# Mutating a minibinder against a DUF523 domain-containing protein

The target is a DUF523 domain-containing protein.

Target sequence: MDAATGADDDRPSGPVPEGGAPFLMSACLAGTRCAYDGGAAKEEVAPAADARVRLVCPEVMGGLPTPRDRAEIVGGDGFDVLDGRARVLTQRGEDVTEEYLAGARRTLRIARATGAAGAVLQDYSPSCGCRQISDGTFRRNRVAGQGVTAALLLRNGFRVVAHHEYDASAPFPPDPATPRA

Starting binder: MEKIKIEKAYEYFKDMISYEDFKKNFENGSTLGLVMYEDDPIYIFDPKNGTLTIIKDGKEKVYKIE

Predicted complex (target, then binder):
Amino acid sequence: MDAATGADDDRPSGPVPEGGAPFLMSACLAGTRCAYDGGAAKEEVAPAADARVRLVCPEVMGGLPTPRDRAEIVGGDGFDVLDGRARVLTQRGEDVTEEYLAGARRTLRIARATGAAGAVLQDYSPSCGCRQISDGTFRRNRVAGQGVTAALLLRNGFRVVAHHEYDASAPFPPDPATPRA
Amino acid sequence: MEKIKIEKAYEYFKDMISYEDFKKNFENGSTLGLVMYEDDPIYIFDPKNGTLTIIKDGKEKVYKIE
């Protein structure tokens, strides 16, 4: 009866990446002063000390200046913008839809290039809103919906978490719909 | 590893962050990396490791910031 094995699976392992896969985060959540008014977000996020955070600002990456006129999605949410049914307008009526689309596409490219586990986004914004956005009346009324960047990431299979949902111990818990492998 | 002066690395992020905040993050070794991308290349600032990574045509080059 010699069922005991003295050979453990002593497979050598390379360095374990610190903090796991990187994730994207809206830059203003970390105090970067790139919001439309030149400030940072009122509600900042403090990631775990070993997290591999990659800060992005889709509006700046789309070519918009800091500061800039405030904008809202008119005619729907970020999915409607992606499908050509809605636009992003400033409060002065300037159409900035193409800048928002460009920023979203660039953010998706970064997510793929960095192998991001997902994105932690500033909710309520026309780019990064992921649970709520403004309703397009320029009265700052919030309705359920996604911003343009959030919508594009979701459509392409990336996890998106609002800043107020962030949990440093498990930023992107397993999604029941996501395959295990 | 090739080196790059902090002022030159900052030029890629000037539309996103002030130099004062960029330098503070570098000096403190912040874990909050910064990414900029408008056209190739993609630029990644990693203040914890003190590096700038440039990704162009799917190829990475890493610079030590000084």

Every structure and outcome here comes from computation, not laboratory measurement.

## 1. Val35Tyr

What happens when tyrosine replaces binder Val35, which rests against target Arg54 and Ile110 and pairs backbones with target Leu55?

The candidate is predicted to bind far worse than the start, with no reliable placement on the target. The ring probably does not fit where the two strands meet.

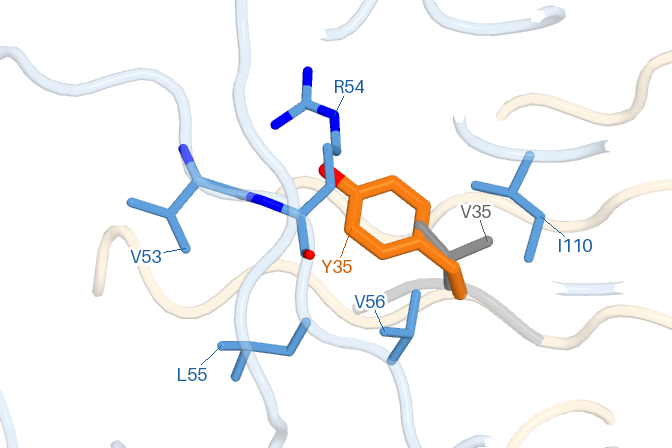
Val35Tyr is overlaid on the earlier pose, old side chain gray and new orange, with target Arg54, Leu55 and Ile110 in blue. Throughout, dashed lines are the polar contacts of just the one model drawn; a bond that most other predictions lack is treated as absent in the text.

## 2. Asp15Asn/Ile42Trp

Binder Asp15 grazes target Val60 and Thr66, and binder Ile42 touches target Ile110. What do asparagine and tryptophan do there?

Predicted binding is better, and this becomes the running best. Asn15 keeps the same faint contacts, while Trp42 reaches target Ala113. Binder Met16 trades target Val56 for Val60, and binder Asp40 loses its salt bridge to target Arg109. The broad ring may cover the target helix more fully, but neither mutation is tested alone.

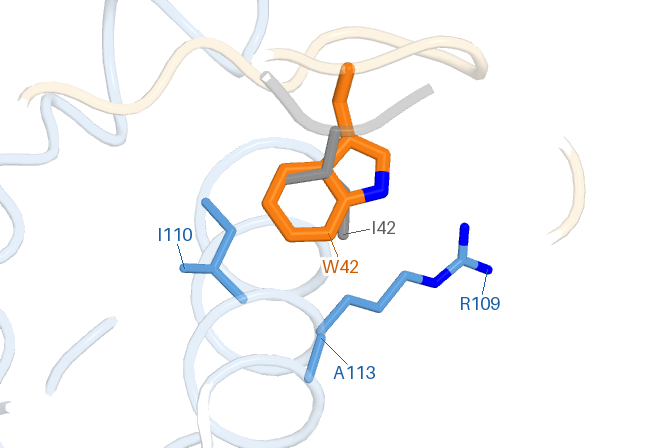
Ile42Trp is shown with target Arg109, Ile110 and Ala113.

## 3. Asp39Gly/Ile44Val

What if binder Asp39, which has no steady target partner, becomes glycine, while binder Ile44, against target Arg54, becomes valine?

The pair is predicted to bind far worse, and its position is uncertain. A looser loop or reduced packing could be responsible.

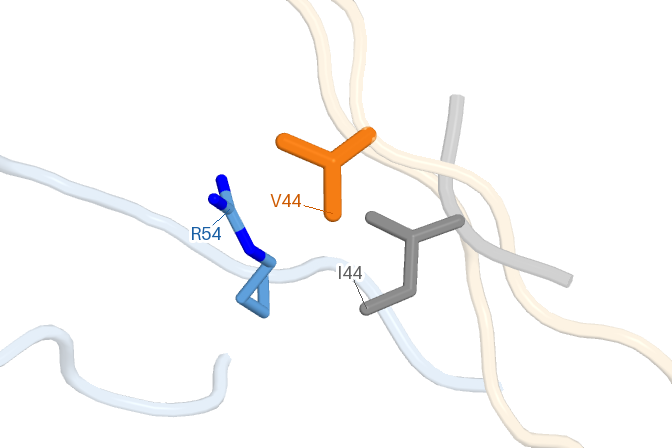
Ile44Val is overlaid on the earlier pose beside target Arg54.

## 4. Asp21Trp/Gly33Phe

Binder Asp21 forms a salt bridge with target Arg33, and binder Gly33 pairs backbones with target Val53 and Leu55. How do aromatic replacements fare?

Modelled binding is far worse. Trp21 hydrogen-bonds to the backbone of target Ala30 and touches target Leu55, while Phe33 keeps the pairing and meets target Arg52 and Arg54. The binder shifts, shedding contacts with target Pro47, Val60 and Arg106. Making room for the rings may cost more than they add.

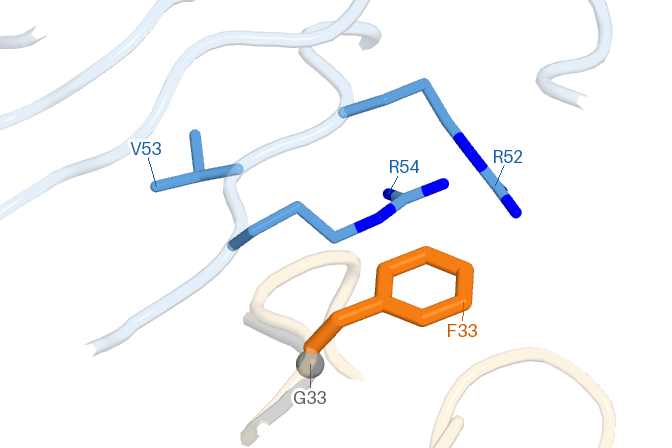
Gly33Phe appears with target Arg52, Val53 and Arg54.

## 5. Asp21Glu

Does it matter if binder Asp21, the salt-bridge partner of target Arg33, lengthens to glutamate?

Predicted binding is about the same, so aspartate stays. Glu21 makes the same bridge, suggesting that the flexible arginine accommodates either acid.

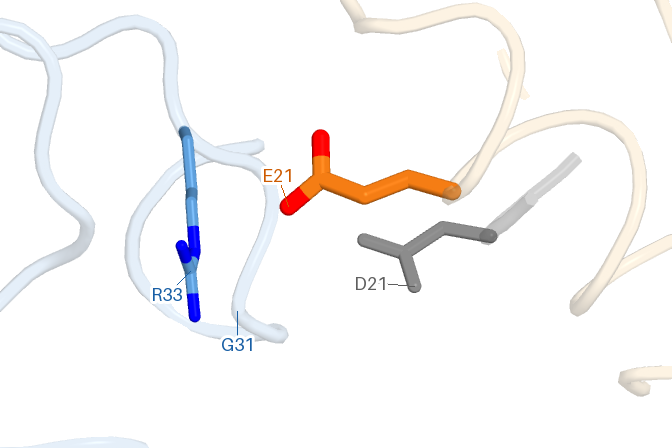
Asp21Glu is drawn with target Gly31 and Arg33.

## 6. Tyr37Leu/Glu38Ser

Binder Tyr37 lies against target Arg106, Arg109 and Ile110, while binder Glu38 touches target Met61 and makes a backbone hydrogen bond to target Arg106. What do leucine and serine change?

This candidate is predicted to bind worse than the running best. Leu37 keeps the same neighbours, but Ser38 only brushes target Arg106. Elsewhere, contacts form with target Val60, Met61 and Thr66, while others with target Val53 and Arg54 disappear. The smaller side chains may hold the helix less well, though their effects cannot be separated.

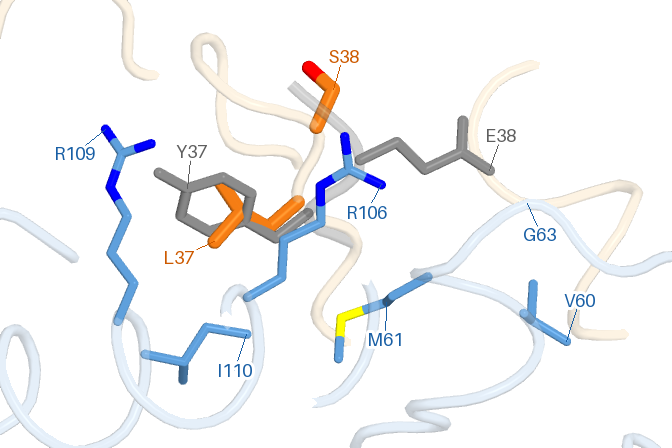
Tyr37Leu/Glu38Ser is shown near target Met61, Arg106, Arg109 and Ile110.

## 7. Leu32Lys/Gly58Ser

What comes of lysine at binder Leu32, nestled among target Pro47, Val53 and Leu55, together with serine at binder Gly58, which has no lasting target contact?

Binding is predicted to be far worse, and no dependable pose emerges. A charge in a nonpolar patch is a plausible cause, but this pair cannot establish that.

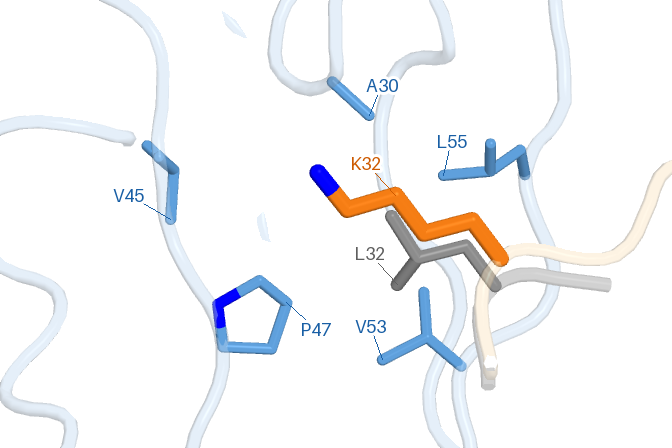
Leu32Lys is overlaid on the earlier pose near target Pro47, Val53 and Leu55.

## 8. Leu32Lys

What about changing only binder Leu32, with its contacts to target Pro47, Val53 and Leu55?

Again the candidate is predicted to bind far worse and cannot be placed reliably. Lysine alone is enough, probably because these nonpolar neighbours offer its charge no substitute for water.

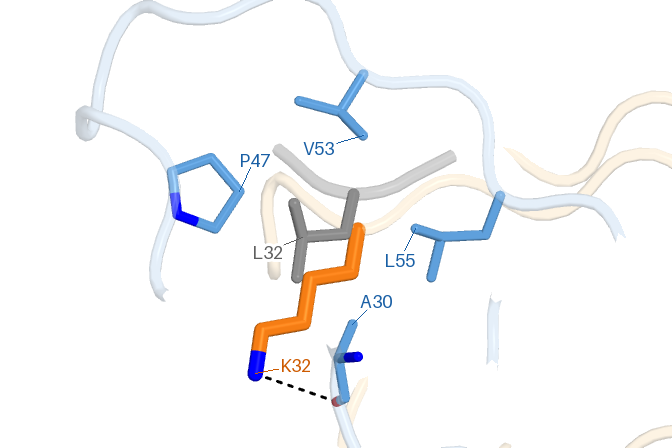
Leu32Lys appears with target Ala30, Pro47, Val53 and Leu55.

## 9. Tyr37Asp

How does aspartate compare with binder Tyr37, which leans on target Arg106, Arg109 and Ile110?

Computed binding is far worse, with no clear docking arrangement. Although arginines attract acids, a short carboxylate likely cannot replace the packing against their stems and the isoleucine.

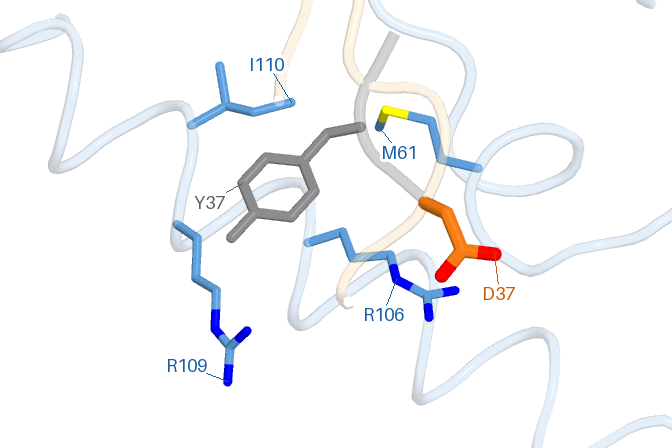
Tyr37Asp is overlaid on the earlier pose by target Arg106, Arg109 and Ile110.

## 10. Asp39Thr

What does threonine do at binder Asp39, a loop residue without a consistent target contact?

Predicted binding is essentially unchanged, and the mutation is not kept. Thr39 finds no steady partner either, although binder Trp42 picks up target Ile110. The acid appears dispensable in this pose.

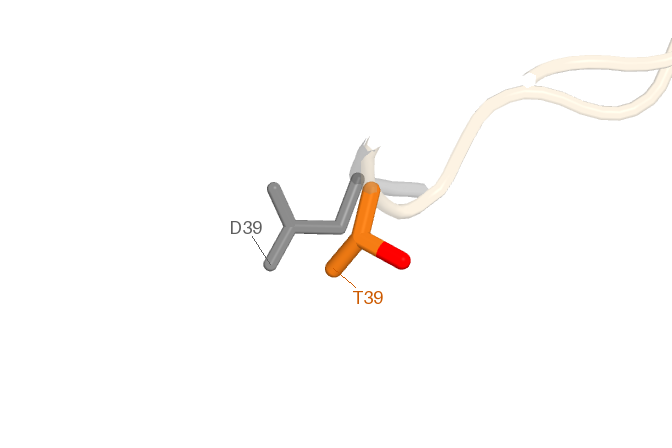
Asp39Thr is shown with no target residue close enough to draw.

## 11. Ile17Tyr

Binder Ile17 touches target Thr32, loop against loop. What if it becomes tyrosine?

The candidate is predicted to bind worse. Tyr17 touches the same threonine, so the contacts do not explain the decline.

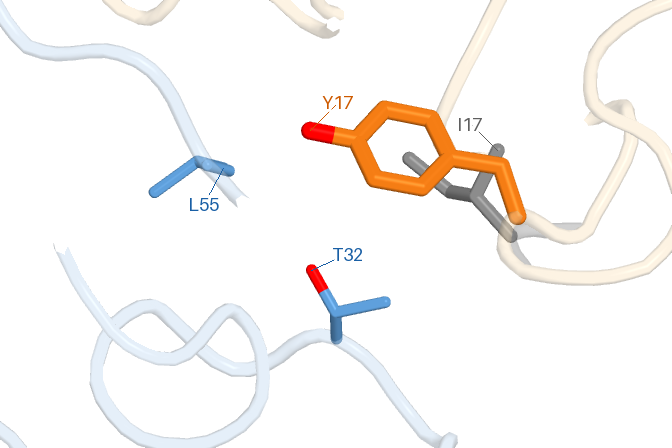
Ile17Tyr is drawn with target Thr32 and Leu55.

## 12. Ile44Thr

What follows when binder Ile44, lying against target Arg54, becomes threonine?

The prediction is for far worse binding, with the pose unresolved. As with valine in candidate 3, a smaller side chain may weaken packing, either on the arginine or within the binder.

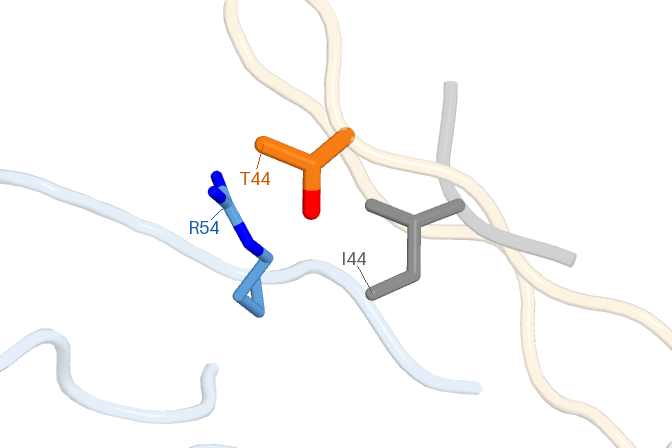
Ile44Thr is overlaid on the earlier pose next to target Arg54.

## 13. Tyr37Pro/Glu60Val

Binder Tyr37 contacts target Arg106, Arg109 and Ile110, whereas binder Glu60 has no regular target partner. How do proline and valine fare?

Together they are predicted to bind far worse, leaving no trustworthy pose. Proline may not suit the loop in this design, but the valine could also be responsible.

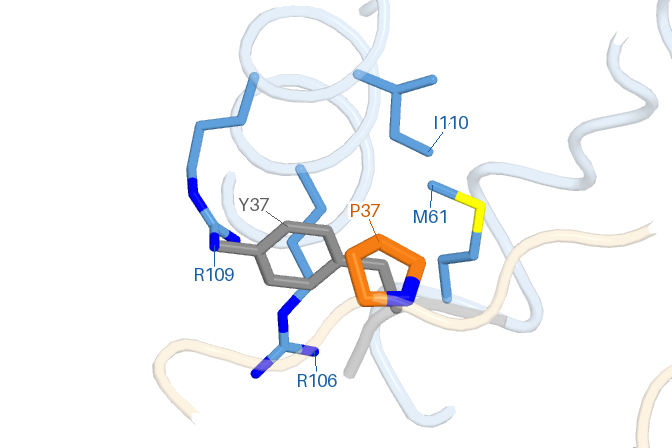
Tyr37Pro appears with target Met61, Arg106, Arg109 and Ile110.

## 14. Gly33Val

What does valine do at binder Gly33, whose backbone hydrogen-bonds to those of target Val53 and Leu55?

This candidate is predicted to bind better and becomes the running best. Val33 keeps the pairing and adds packing against target Arg54. Binder Asp39 gains a salt bridge to target Arg106, and binder Trp42 meets target Ile110, while binder Met16, Glu38 and Ile44 give up contacts. Valine favors strands and may fit where the bulkier phenylalanine of candidate 4 does not.

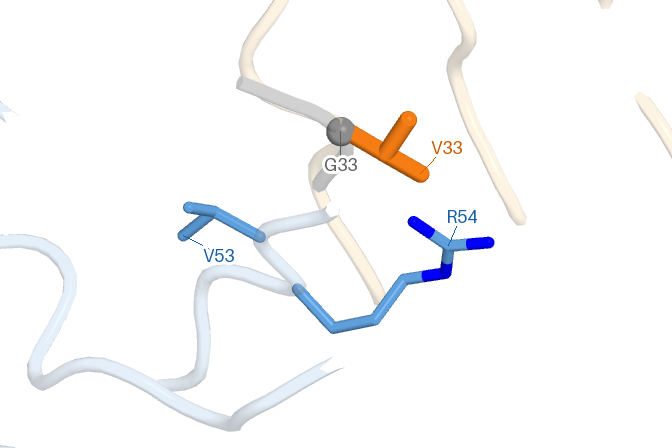
Gly33Val is shown with target Val53 and Arg54.

## 15. Leu34His

What if histidine replaces binder Leu34, a strand residue resting on target Leu55?

Expected binding is far worse, and the binder's placement is uncertain. A polar ring is probably a poor match for this hydrophobic surface.

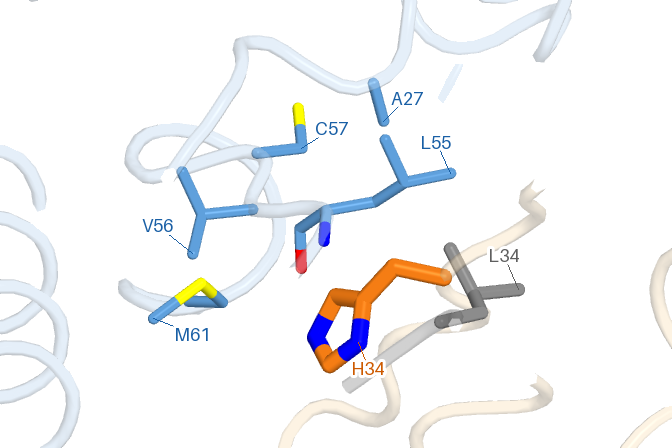
Leu34His is drawn among target Ala27, Leu55, Val56, Cys57 and Met61.

## 16. Tyr37Pro/Asn49Lys

Binder Tyr37 now hydrogen-bonds to target Arg109 besides touching target Arg106, Arg109 and Ile110, while binder Asn49 has no stable target contact. What do proline and lysine bring?

Predicted binding is better, and both join the running best. Pro37 touches only target Arg106, and Lys49 finds no steady partner. The pose shifts: binder Met16 gains target Ala27, Leu55 and Val56, binder Leu32 leaves target Pro47 and Val53, and the salt bridge to target Arg33 breaks.

Proline may suit this new alignment. The contrast with candidate 13 could reflect binder Val33, Lys49 or the absence of Glu60Val.

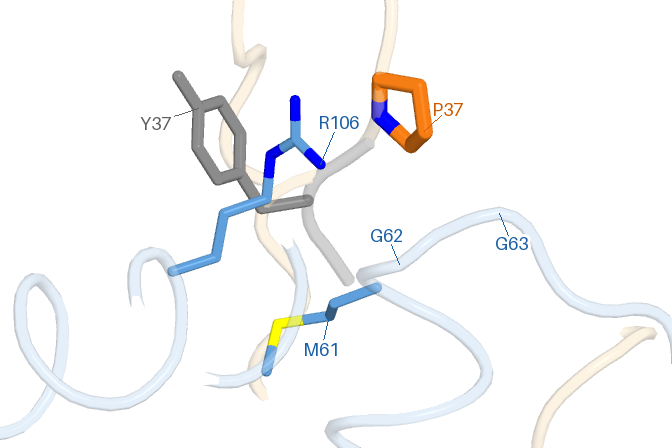
Tyr37Pro is shown near target Met61 and Arg106, with the old binder overlaid on the new pose.

## 17. Thr31Ser

Binder Thr31 now touches target Arg54 and pairs backbones with target Leu55. What happens with serine?

The candidate is predicted to bind far worse, without a well-defined pose. Serine lacks threonine's methyl group, which may both supply packing and favor the extended backbone needed for pairing.

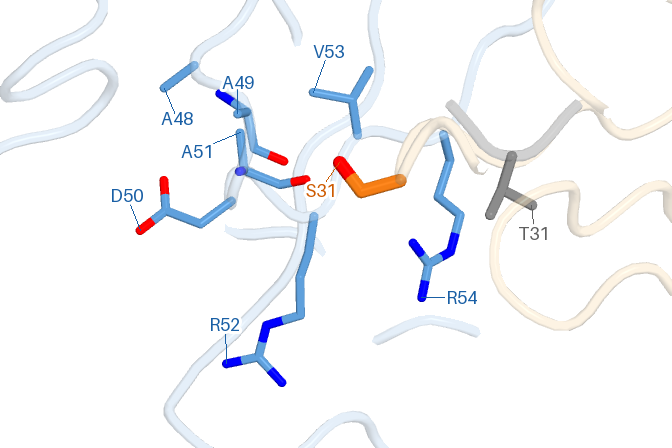
Thr31Ser is overlaid on the earlier pose near target Arg52, Val53 and Arg54.

## 18. Ser30Ile

How does isoleucine compare with binder Ser30, a loop residue against target Val53 and Leu55?

Modelled binding is better, and the mutation is kept. Ile30 touches target Leu55 but not Val53, and binder Leu34 gains target Val60. A nonpolar side chain probably suits the target leucine better than a hydroxyl does.

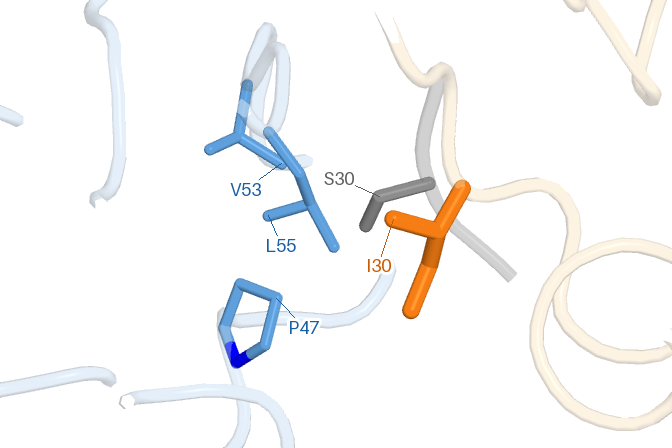
Ser30Ile appears with target Pro47, Val53 and Leu55.

## Which design comes out best?

Candidate 18 carries Asp15Asn/Ser30Ile/Gly33Val/Tyr37Pro/Ile42Trp/Asn49Lys. It is predicted to bind far better than the start, with a confidently modelled interface.

Final binder: MEKIKIEKAYEYFKNMISYEDFKKNFENGITLVLVMPEDDPWYIFDPKKGTLTIIKDGKEKVYKIE

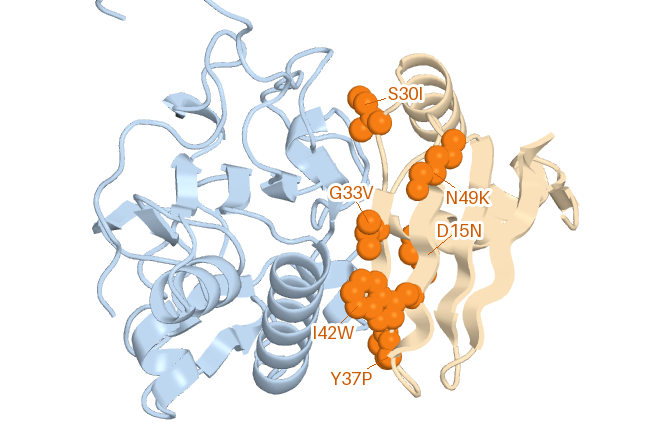
The final complex shows the target in pale blue and the binder in pale orange, with side chains that differ from the start as orange spheres.

## What does this target want from a binder?

The predictions favor a binder strand paired with the target backbone at Leu55. Binder Thr31 and Val33 end up making the bonds first made by positions 33 and 35, suggesting a two-residue slide. Compact, beta-branched side chains suit both sites, beside target Arg54.

Around that pairing, nonpolar side chains are favored. Binder Met16, Ile30 and Leu32 cover target Leu55, and binder Leu34 and Met36 cover target Val60 and Met61. Binder Val35, Pro37 and Trp42 line the target helix bearing Arg106, Ile110 and Ala113. Binder Asp40 forms salt bridges with target Arg106 and Arg109, though its contribution is untested.

The predictions disfavor lysine at binder position 32, histidine at 34, aspartate at 37, tyrosine at 17 or 35, and smaller side chains at 31 or 44. Most of these results precede the final pose, and the opposite outcomes of the two Pro37 candidates suggest that such preferences can depend on the rest of the binder.